# Changing a nanobody against a fibronectin type-III domain

The surface this nanobody covers is built mostly from beta strands, lined with lysines and arginines and dotted with histidines and other aromatic side chains. It belongs to a fibronectin type-III domain-containing protein from Boreoeutheria.

Target: MASLFPGVTDPSAPPAPANLQLANSTVNSDGTVTVTIAWDLPEEPDIPVHHYKVFWSWTVSNKSLVPTKKKRRKTTDGLQNFVILERLQPDYDYTVELQAITYWGQTRLKSAKVSLHFTSPHPTNYSK

Starting nanobody: QVQLVESGGGLVQAGGSLRLSCAASGRTFSDDAMGWFRQAPGKEREFVAVVDEFGMQTDYAHSVKGRFTISRDNAKNTVYLQMNSLKPEDTAVYYCAVLEDIDDRNEFGYWGQGTQVTVSS

Modelled complex:
């Protein structure tokens, strides 16, 4: 279809999501970390957001001299303003990037990426 | 035990058609852009086509645009390449790959074994 939204011509990309923040972090019994990342939905995009693409990355220092960057991705529905990221490692510096994505026909419209940096929590309970 | 398995290659006369499939197992790739690359003997591997995570946006190498169509079925964890109007210069081993994003053609280390496409004149 040329347009799914009557009255819209030459739609612009969604505004960047605002207020990207770490809403919660939990150390699981297996030592991995689960985080909830939250944001404010873009204000009045020309076309509703189809989905958000979430990237998170961290660097593993190994003894072989070359740090290794790891990166993971997840998508979430355009009506959600949060995502749960699982199986993070404790005591790592993470960068989270978030981008709103929509479509006008086959054209992919993307917001600017916004980013958040945090250090994952350290386990404090060795019984679990 | 993450695997990408290409299939559908073979021998075809110029002007013919083939449909390649790439079945993924070991994890779901519905959050990832997926692509097709090819390598002819004695040449560098080259980009062919890419599709975004929802199958909505695609992009193609100039040499195949208008002849090839990439698509995906996330329910089947599978990516396809429909190749029409084949030419001898399309002869290559075709590989599917996982990409970070449709605008970034870096692979993430997940490649299939490849499937041979041979186009005879």
């Amino acid at each position: 279809m040329a347009s799914l939204f009557p009255g819209v011509t030459d739609p612009s990309a969604p505004p960047a999501p605002a207020n990207l923040q770490l809403a919660n972090s939990t150390v699981n019994s297996d030592g991995t970390v689960t985080v909830t990342i939250a944001w404010d939905l873009p204000e009045e995009p020309d076309i509703p957001v189809h989905h958000y693409k979430v990237f998170w990355s961290w660097t593993v220092s190994n003894k072989s001299l070359v740090p290794t960057k790891k990166k993971r991705r997840k998508t979430t529905d355009g009506l959600q303003n949060f995502v749960i990221l699982e199986r993070l490692q404790p005591d790592y510096d993470y960068t989270v990037e978030l981008q709103a994505i929509t479509y006008w026909g086959q054209t992919r419209l993307k917001s600017a990426k916004v980013s958040l940096h945090f250090t994952s929590p350290h386990p404090t309970n060795y019984s679990k | 035990q993450v695997q990408l398995v290409e299939s559908g290659g073979g021998l075809v006369q110029a002007g013919g058609s083939l449909r390649l499939s790439c079945a993924a197992s070991g994890r779901t790739f519905s959050d990832d852009a997926m692509g097709w690359f090819r390598q002819a003997p004695g040449k560098e591997r080259e980009f062919v086509a890419v599709v975004d995570e929802f199958g909505m946006q695609t992009d193609y190498a100039h040499s195949v645009k208008g002849r090839f169509t990439i698509s995906r079925d996330n329910a089947k964890n599978t990516v396809y390449l429909q190749m029409n109007s084949l030419k001898p210069e399309d002869t290559a081993v075709y590989y599917c790959a996982v990409l970070e994003d449709i605008d970034d053609r870096n692979e993430f280390g997940y490649w299939g074994q490849g499937t041979q496409v041979t186009v005879s004149s």

All structures and binding outcomes here are computed predictions, not measurements. Residues are numbered sequentially along each chain, without an antibody scheme. Each mutant is compared with the reference, the best design so far.

## E53K

The binder's Glu53, in CDR2, forms salt bridges with target Lys53 and Arg108 and a hydrogen bond with target His51. The E53K mutant is one to drop, with far worse predicted binding. It has no reliable bound pose, probably because lysine brings positive charge between two basic side chains.

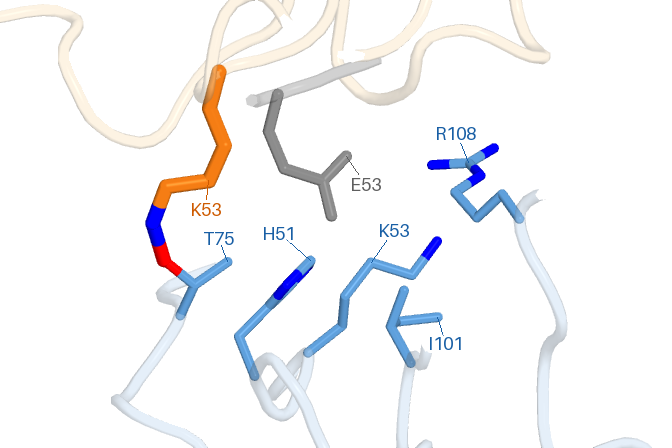
E53K, with the old side chain in gray, the new in orange, and target residues including His51, Lys53 and Arg108 in blue. Only one of the repeated predictions is pictured each time, with dashes for its possible hydrogen bonds; a bond that most other predictions lack is treated as absent in the text.

## D52G

Next door, binder Asp52 hydrogen-bonds to target Tyr103 and pairs with target Arg108. The predicted effect of D52G is that binding gets much weaker. Glycine makes no lasting contact, and binder Glu53 loses its bridge to target Lys53, suggesting that the aspartate also positions its neighbor.

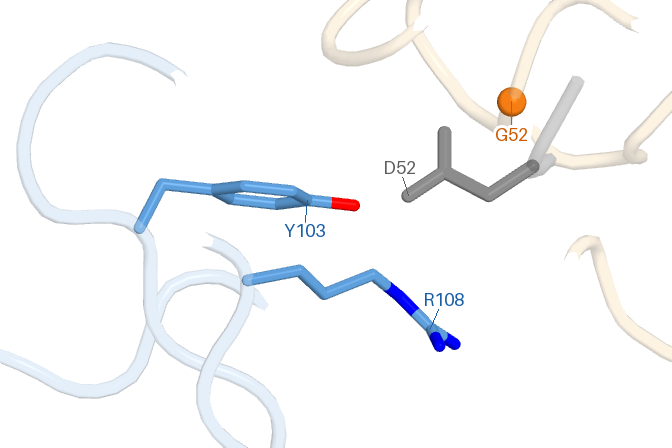
D52G beside target Tyr103 and Arg108.

## Q57E

The binder's Gln57, also in CDR2, rests against target Arg108. Q57E is predicted to destabilize the complex. Glutamate keeps that contact and adds a hydrogen bond to the arginine's backbone, but no salt bridge. Its charge may be costly to pull out of water without one.

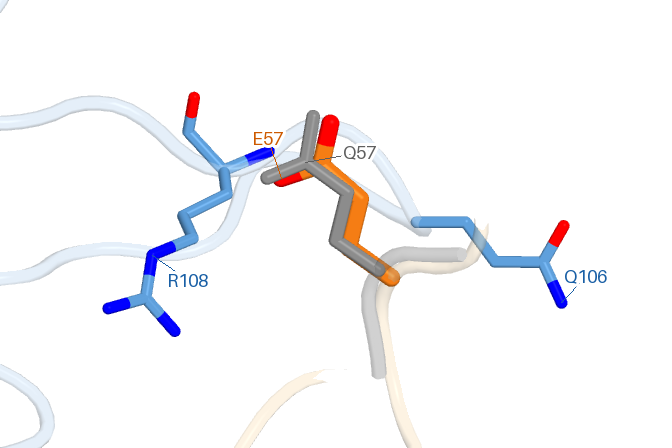
Q57E near target Gln106 and Arg108.

## E53S

Serine replaces binder Glu53, the partner of target His51, Lys53 and Arg108. This change greatly weakens modelled binding. No convincing complex emerges, plausibly because a short, neutral side chain cannot replace the salt bridges.

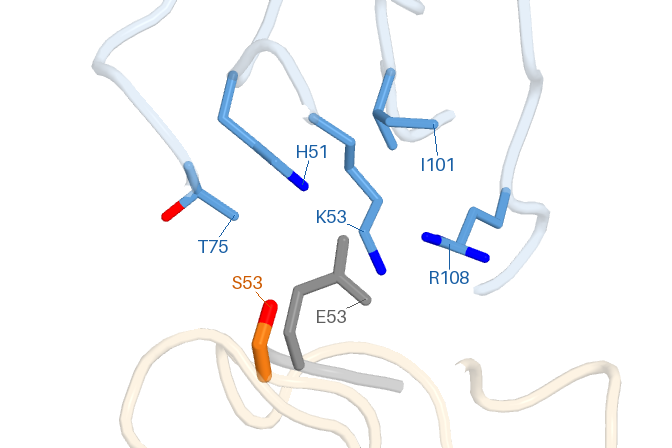
E53S among target His51, Lys53 and Arg108.

## F54M

In CDR2, binder Phe54 lies against target His50 and His51. The F54M mutant shows better predicted binding and becomes the reference. Methionine keeps both contacts and also reaches target Thr75 and Tyr103, perhaps because a flexible chain follows this surface better than a rigid ring.

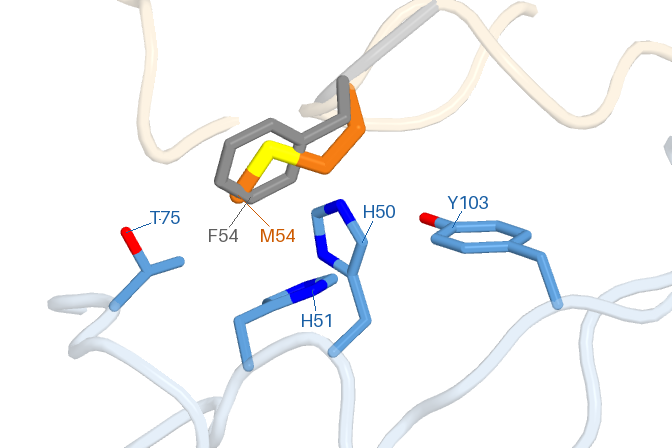
F54M with target His50, His51, Thr75 and Tyr103.

## D52A

Alanine removes the carboxylate that links binder Asp52 to target Tyr103 and Arg108. The mutant is dropped, as it is predicted to bind far worse. Alanine only grazes the arginine, and binder Met54 loses target His50 and Tyr103. New contacts elsewhere apparently cannot make up for the missing carboxylate.

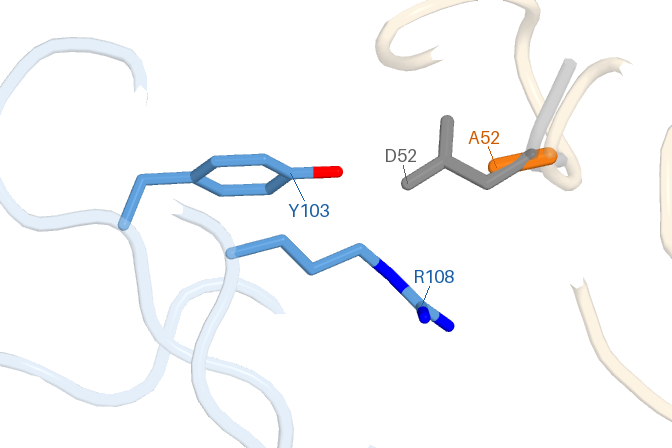
D52A beside target Tyr103 and Arg108.

## E53P

Proline takes the place of binder Glu53, which bridges target Lys53 and Arg108. The expected effect is that binding gets much weaker. The nanobody cannot be placed reliably. Losing the charge may be explanation enough, though proline could also strain the loop.

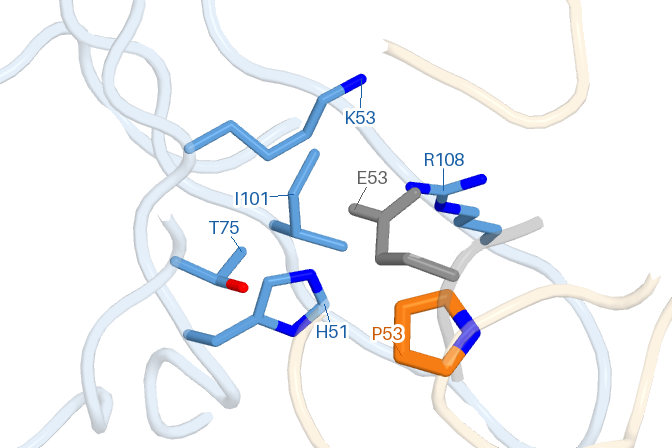
E53P among target His51, Lys53 and Arg108.

## R27D

The binder's Arg27, in CDR1, sits near another positive charge, target Arg73. R27D leaves the modelled complex about as stable as before and is not kept. Aspartate finds no steady partner, although binder Glu100 gains a bridge to target Lys113. The original repulsion probably costs little.

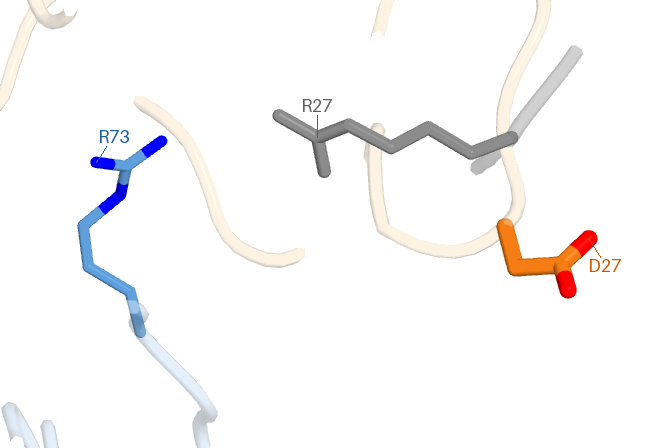
R27D with target Arg73.

## D103N

In CDR3, binder Asp103 forms a salt bridge with target Lys110. Changing it to asparagine weakens predicted binding. The amide still hydrogen-bonds to the lysine and is similar in size, so the lost charge is the likely cause.

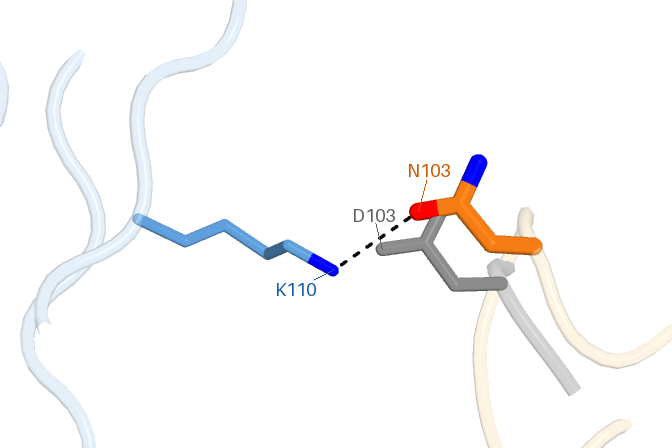
D103N beside target Lys110.

## D31T

The binder's Asp31, in CDR1, lies against target Lys74 and Thr75, hydrogen-bonding to the latter's backbone and side chain. The D31T mutant shows much poorer computed binding. The new threonine touches target Thr75 without either bond, and binder Ile102 loses contact with target Arg108. A lone hydroxyl seems unable to reproduce the carboxylate's bonding geometry.

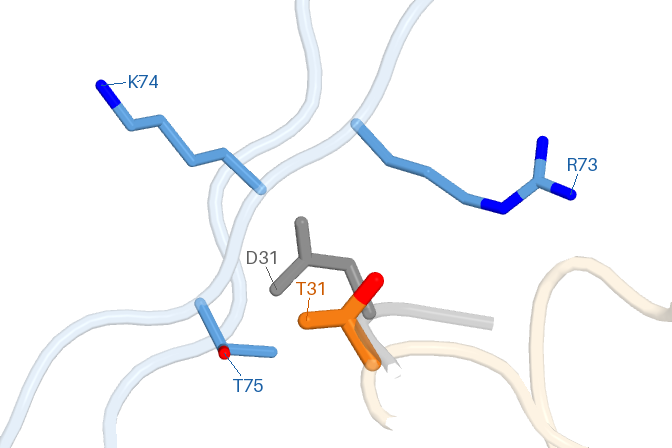
D31T with target Arg73, Lys74 and Thr75.

## A33D

Binder Ala33, in CDR1, only brushes target Lys53. A33D is a change to discard, with far worse binding expected. No dependable pose remains to show why. Aspartate may be too large here, or too close to the binder acids already paired with that lysine.

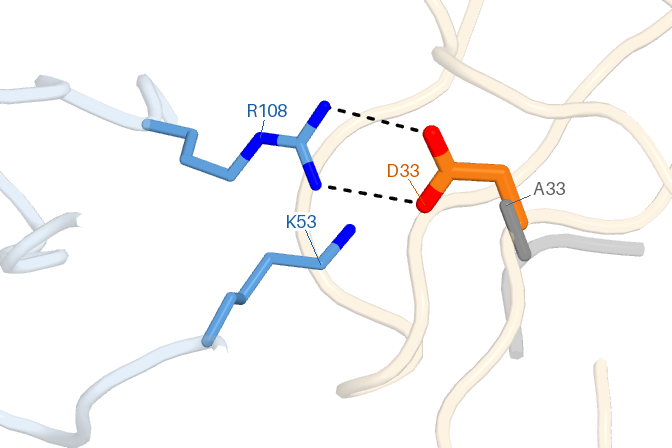
A33D near target Lys53 and Arg108.

## E53V

Valine puts a branched hydrocarbon where binder Glu53 meets target His51, Lys53 and Arg108. Predicted binding gets much weaker. Again the bound pose is uncertain. Basic, polar, cyclic and hydrophobic replacements all fare badly, which points to a need for the carboxylate.

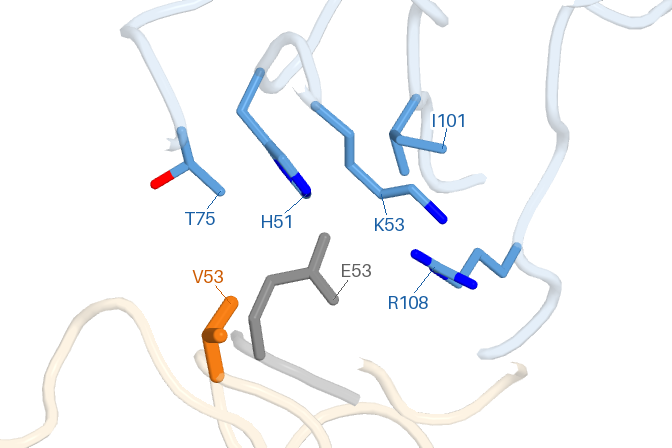
E53V among target His51, Lys53 and Arg108.

## G109D

The binder's Gly109, in CDR3, has no consistent contact with the target. G109D stabilizes the computed complex and joins F54M in the reference. Aspartate forms a salt bridge with target Arg73, and binder Glu100 now leans on that arginine too. The gain plausibly comes from adding a charge pair without sacrificing an existing contact.

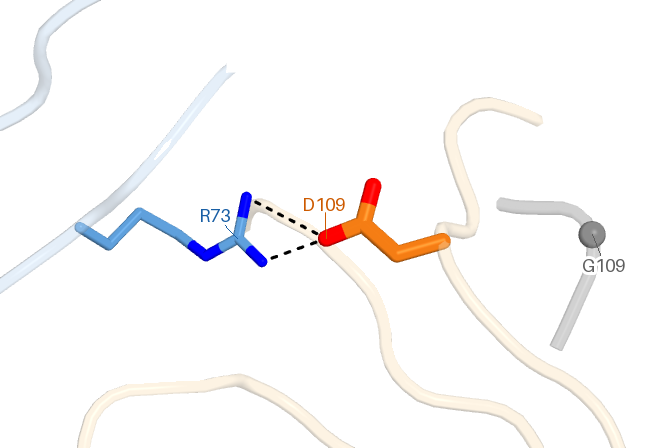
G109D with target Arg73, the old binder overlaid on the new pose.

## M54N

Binder Met54 touches target His50, His51, Thr75 and Tyr103. Swapping it for asparagine weakens modelled binding. Asparagine hydrogen-bonds to target His51, and binder Asp52 gains packing against target Arg108, but the methionine's broad contact is gone. Covering this patch seems worth more than a polar bond.

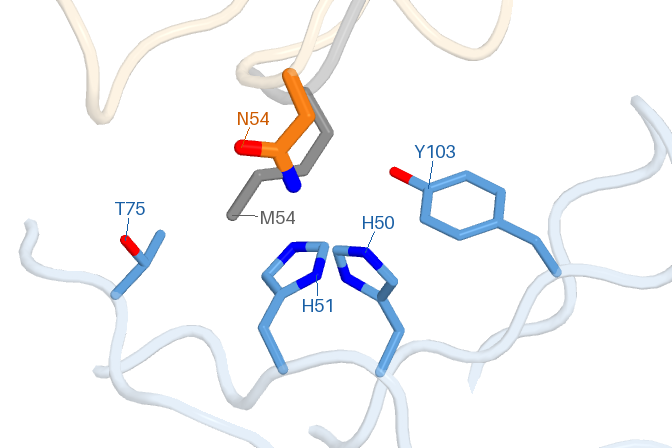
M54N with target His50, His51, Thr75 and Tyr103.

## D32E

In CDR1, binder Asp32 rests on target Arg73 and forms a salt bridge with it. The D32E mutant shows essentially unchanged predicted binding, so aspartate stays. Glutamate makes the same contacts, suggesting that this pairing tolerates extra length.

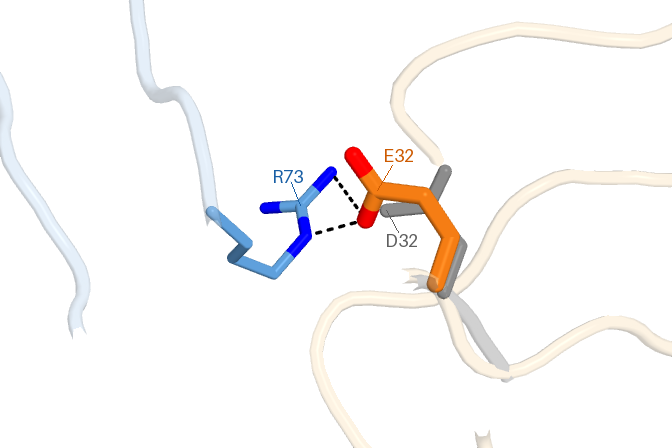
D32E beside target Arg73.

## Q57A

Alanine shortens binder Gln57, which lies against target Arg108. The Q57A mutant is a keeper, predicted to bind better, and becomes the reference. Alanine still touches the arginine, so contacts alone do not explain the gain. Taken with Q57E, it hints that a small nonpolar group sits here more easily than a longer polar one.

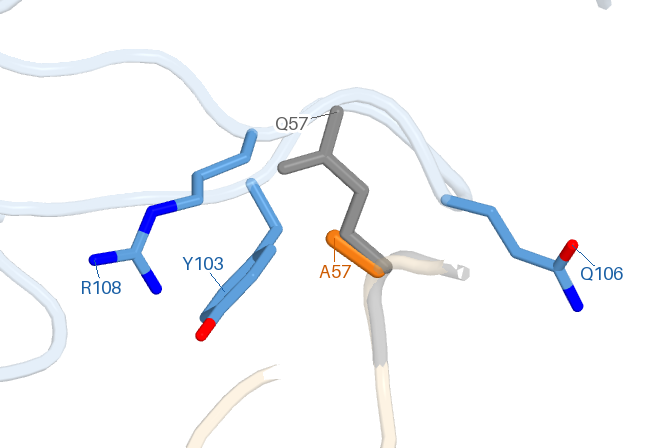
Q57A near target Tyr103, Gln106 and Arg108.

## D101Y

The binder's Asp101, in CDR3, forms salt bridges with target Lys53, Arg108 and Lys110 and touches target Phe55. With D101Y, binding is predicted to get far weaker. No trustworthy pose is found, presumably because a bulky neutral ring cannot satisfy that cluster of positive charges.

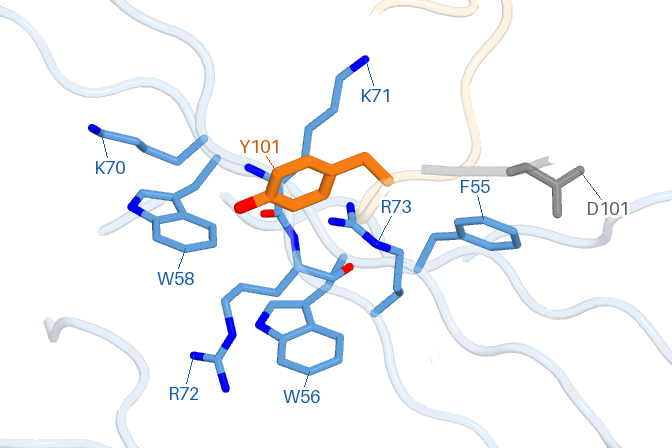
D101Y overlaid on the earlier design's pose, with target residues including Phe55, Lys71 and Arg73.

## F54M, Q57A and G109D together

The best design carries these three changes. Its predicted binding is far better than the starting nanobody's, and its interface is modelled with confidence.

Final nanobody: QVQLVESGGGLVQAGGSLRLSCAASGRTFSDDAMGWFRQAPGKEREFVAVVDEMGMATDYAHSVKGRFTISRDNAKNTVYLQMNSLKPEDTAVYYCAVLEDIDDRNEFDYWGQGTQVTVSS

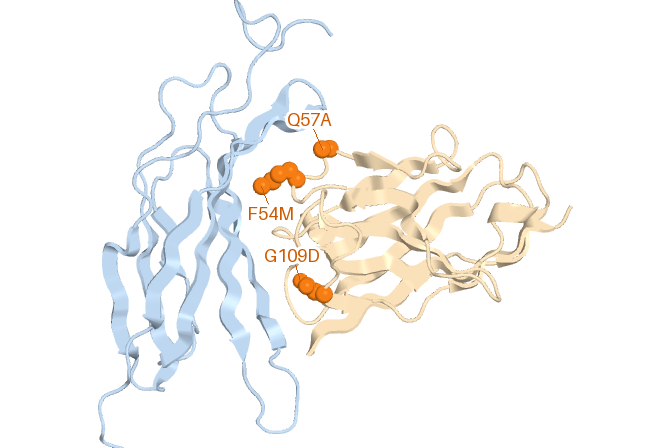
The final complex, with the target in pale blue, the binder in pale orange and the changed side chains as orange spheres.

## What this target wants

The predictions favor acidic side chains in specific places. Binder Asp52, Glu53 and Asp101 carry the core of the interface around target Lys53 and Arg108, while binder Asp31 hydrogen-bonds to target Thr75. Every replacement tried at these positions brings a large predicted loss. Binder Asp103 and Asp109 add useful charge pairs with target Lys110 and Arg73, respectively, and either acid serves at binder position 32.

Elsewhere in the binder, the predictions favor flexible, nonpolar methionine at 54 and small alanine at 57. They argue against removing the paired acids, and also against adding negative charge just because a basic residue is near: an acid gains nothing at 27, hurts at 57 and hurts greatly at 33. A new acid appears to help only where it has the room and reach to form a salt bridge.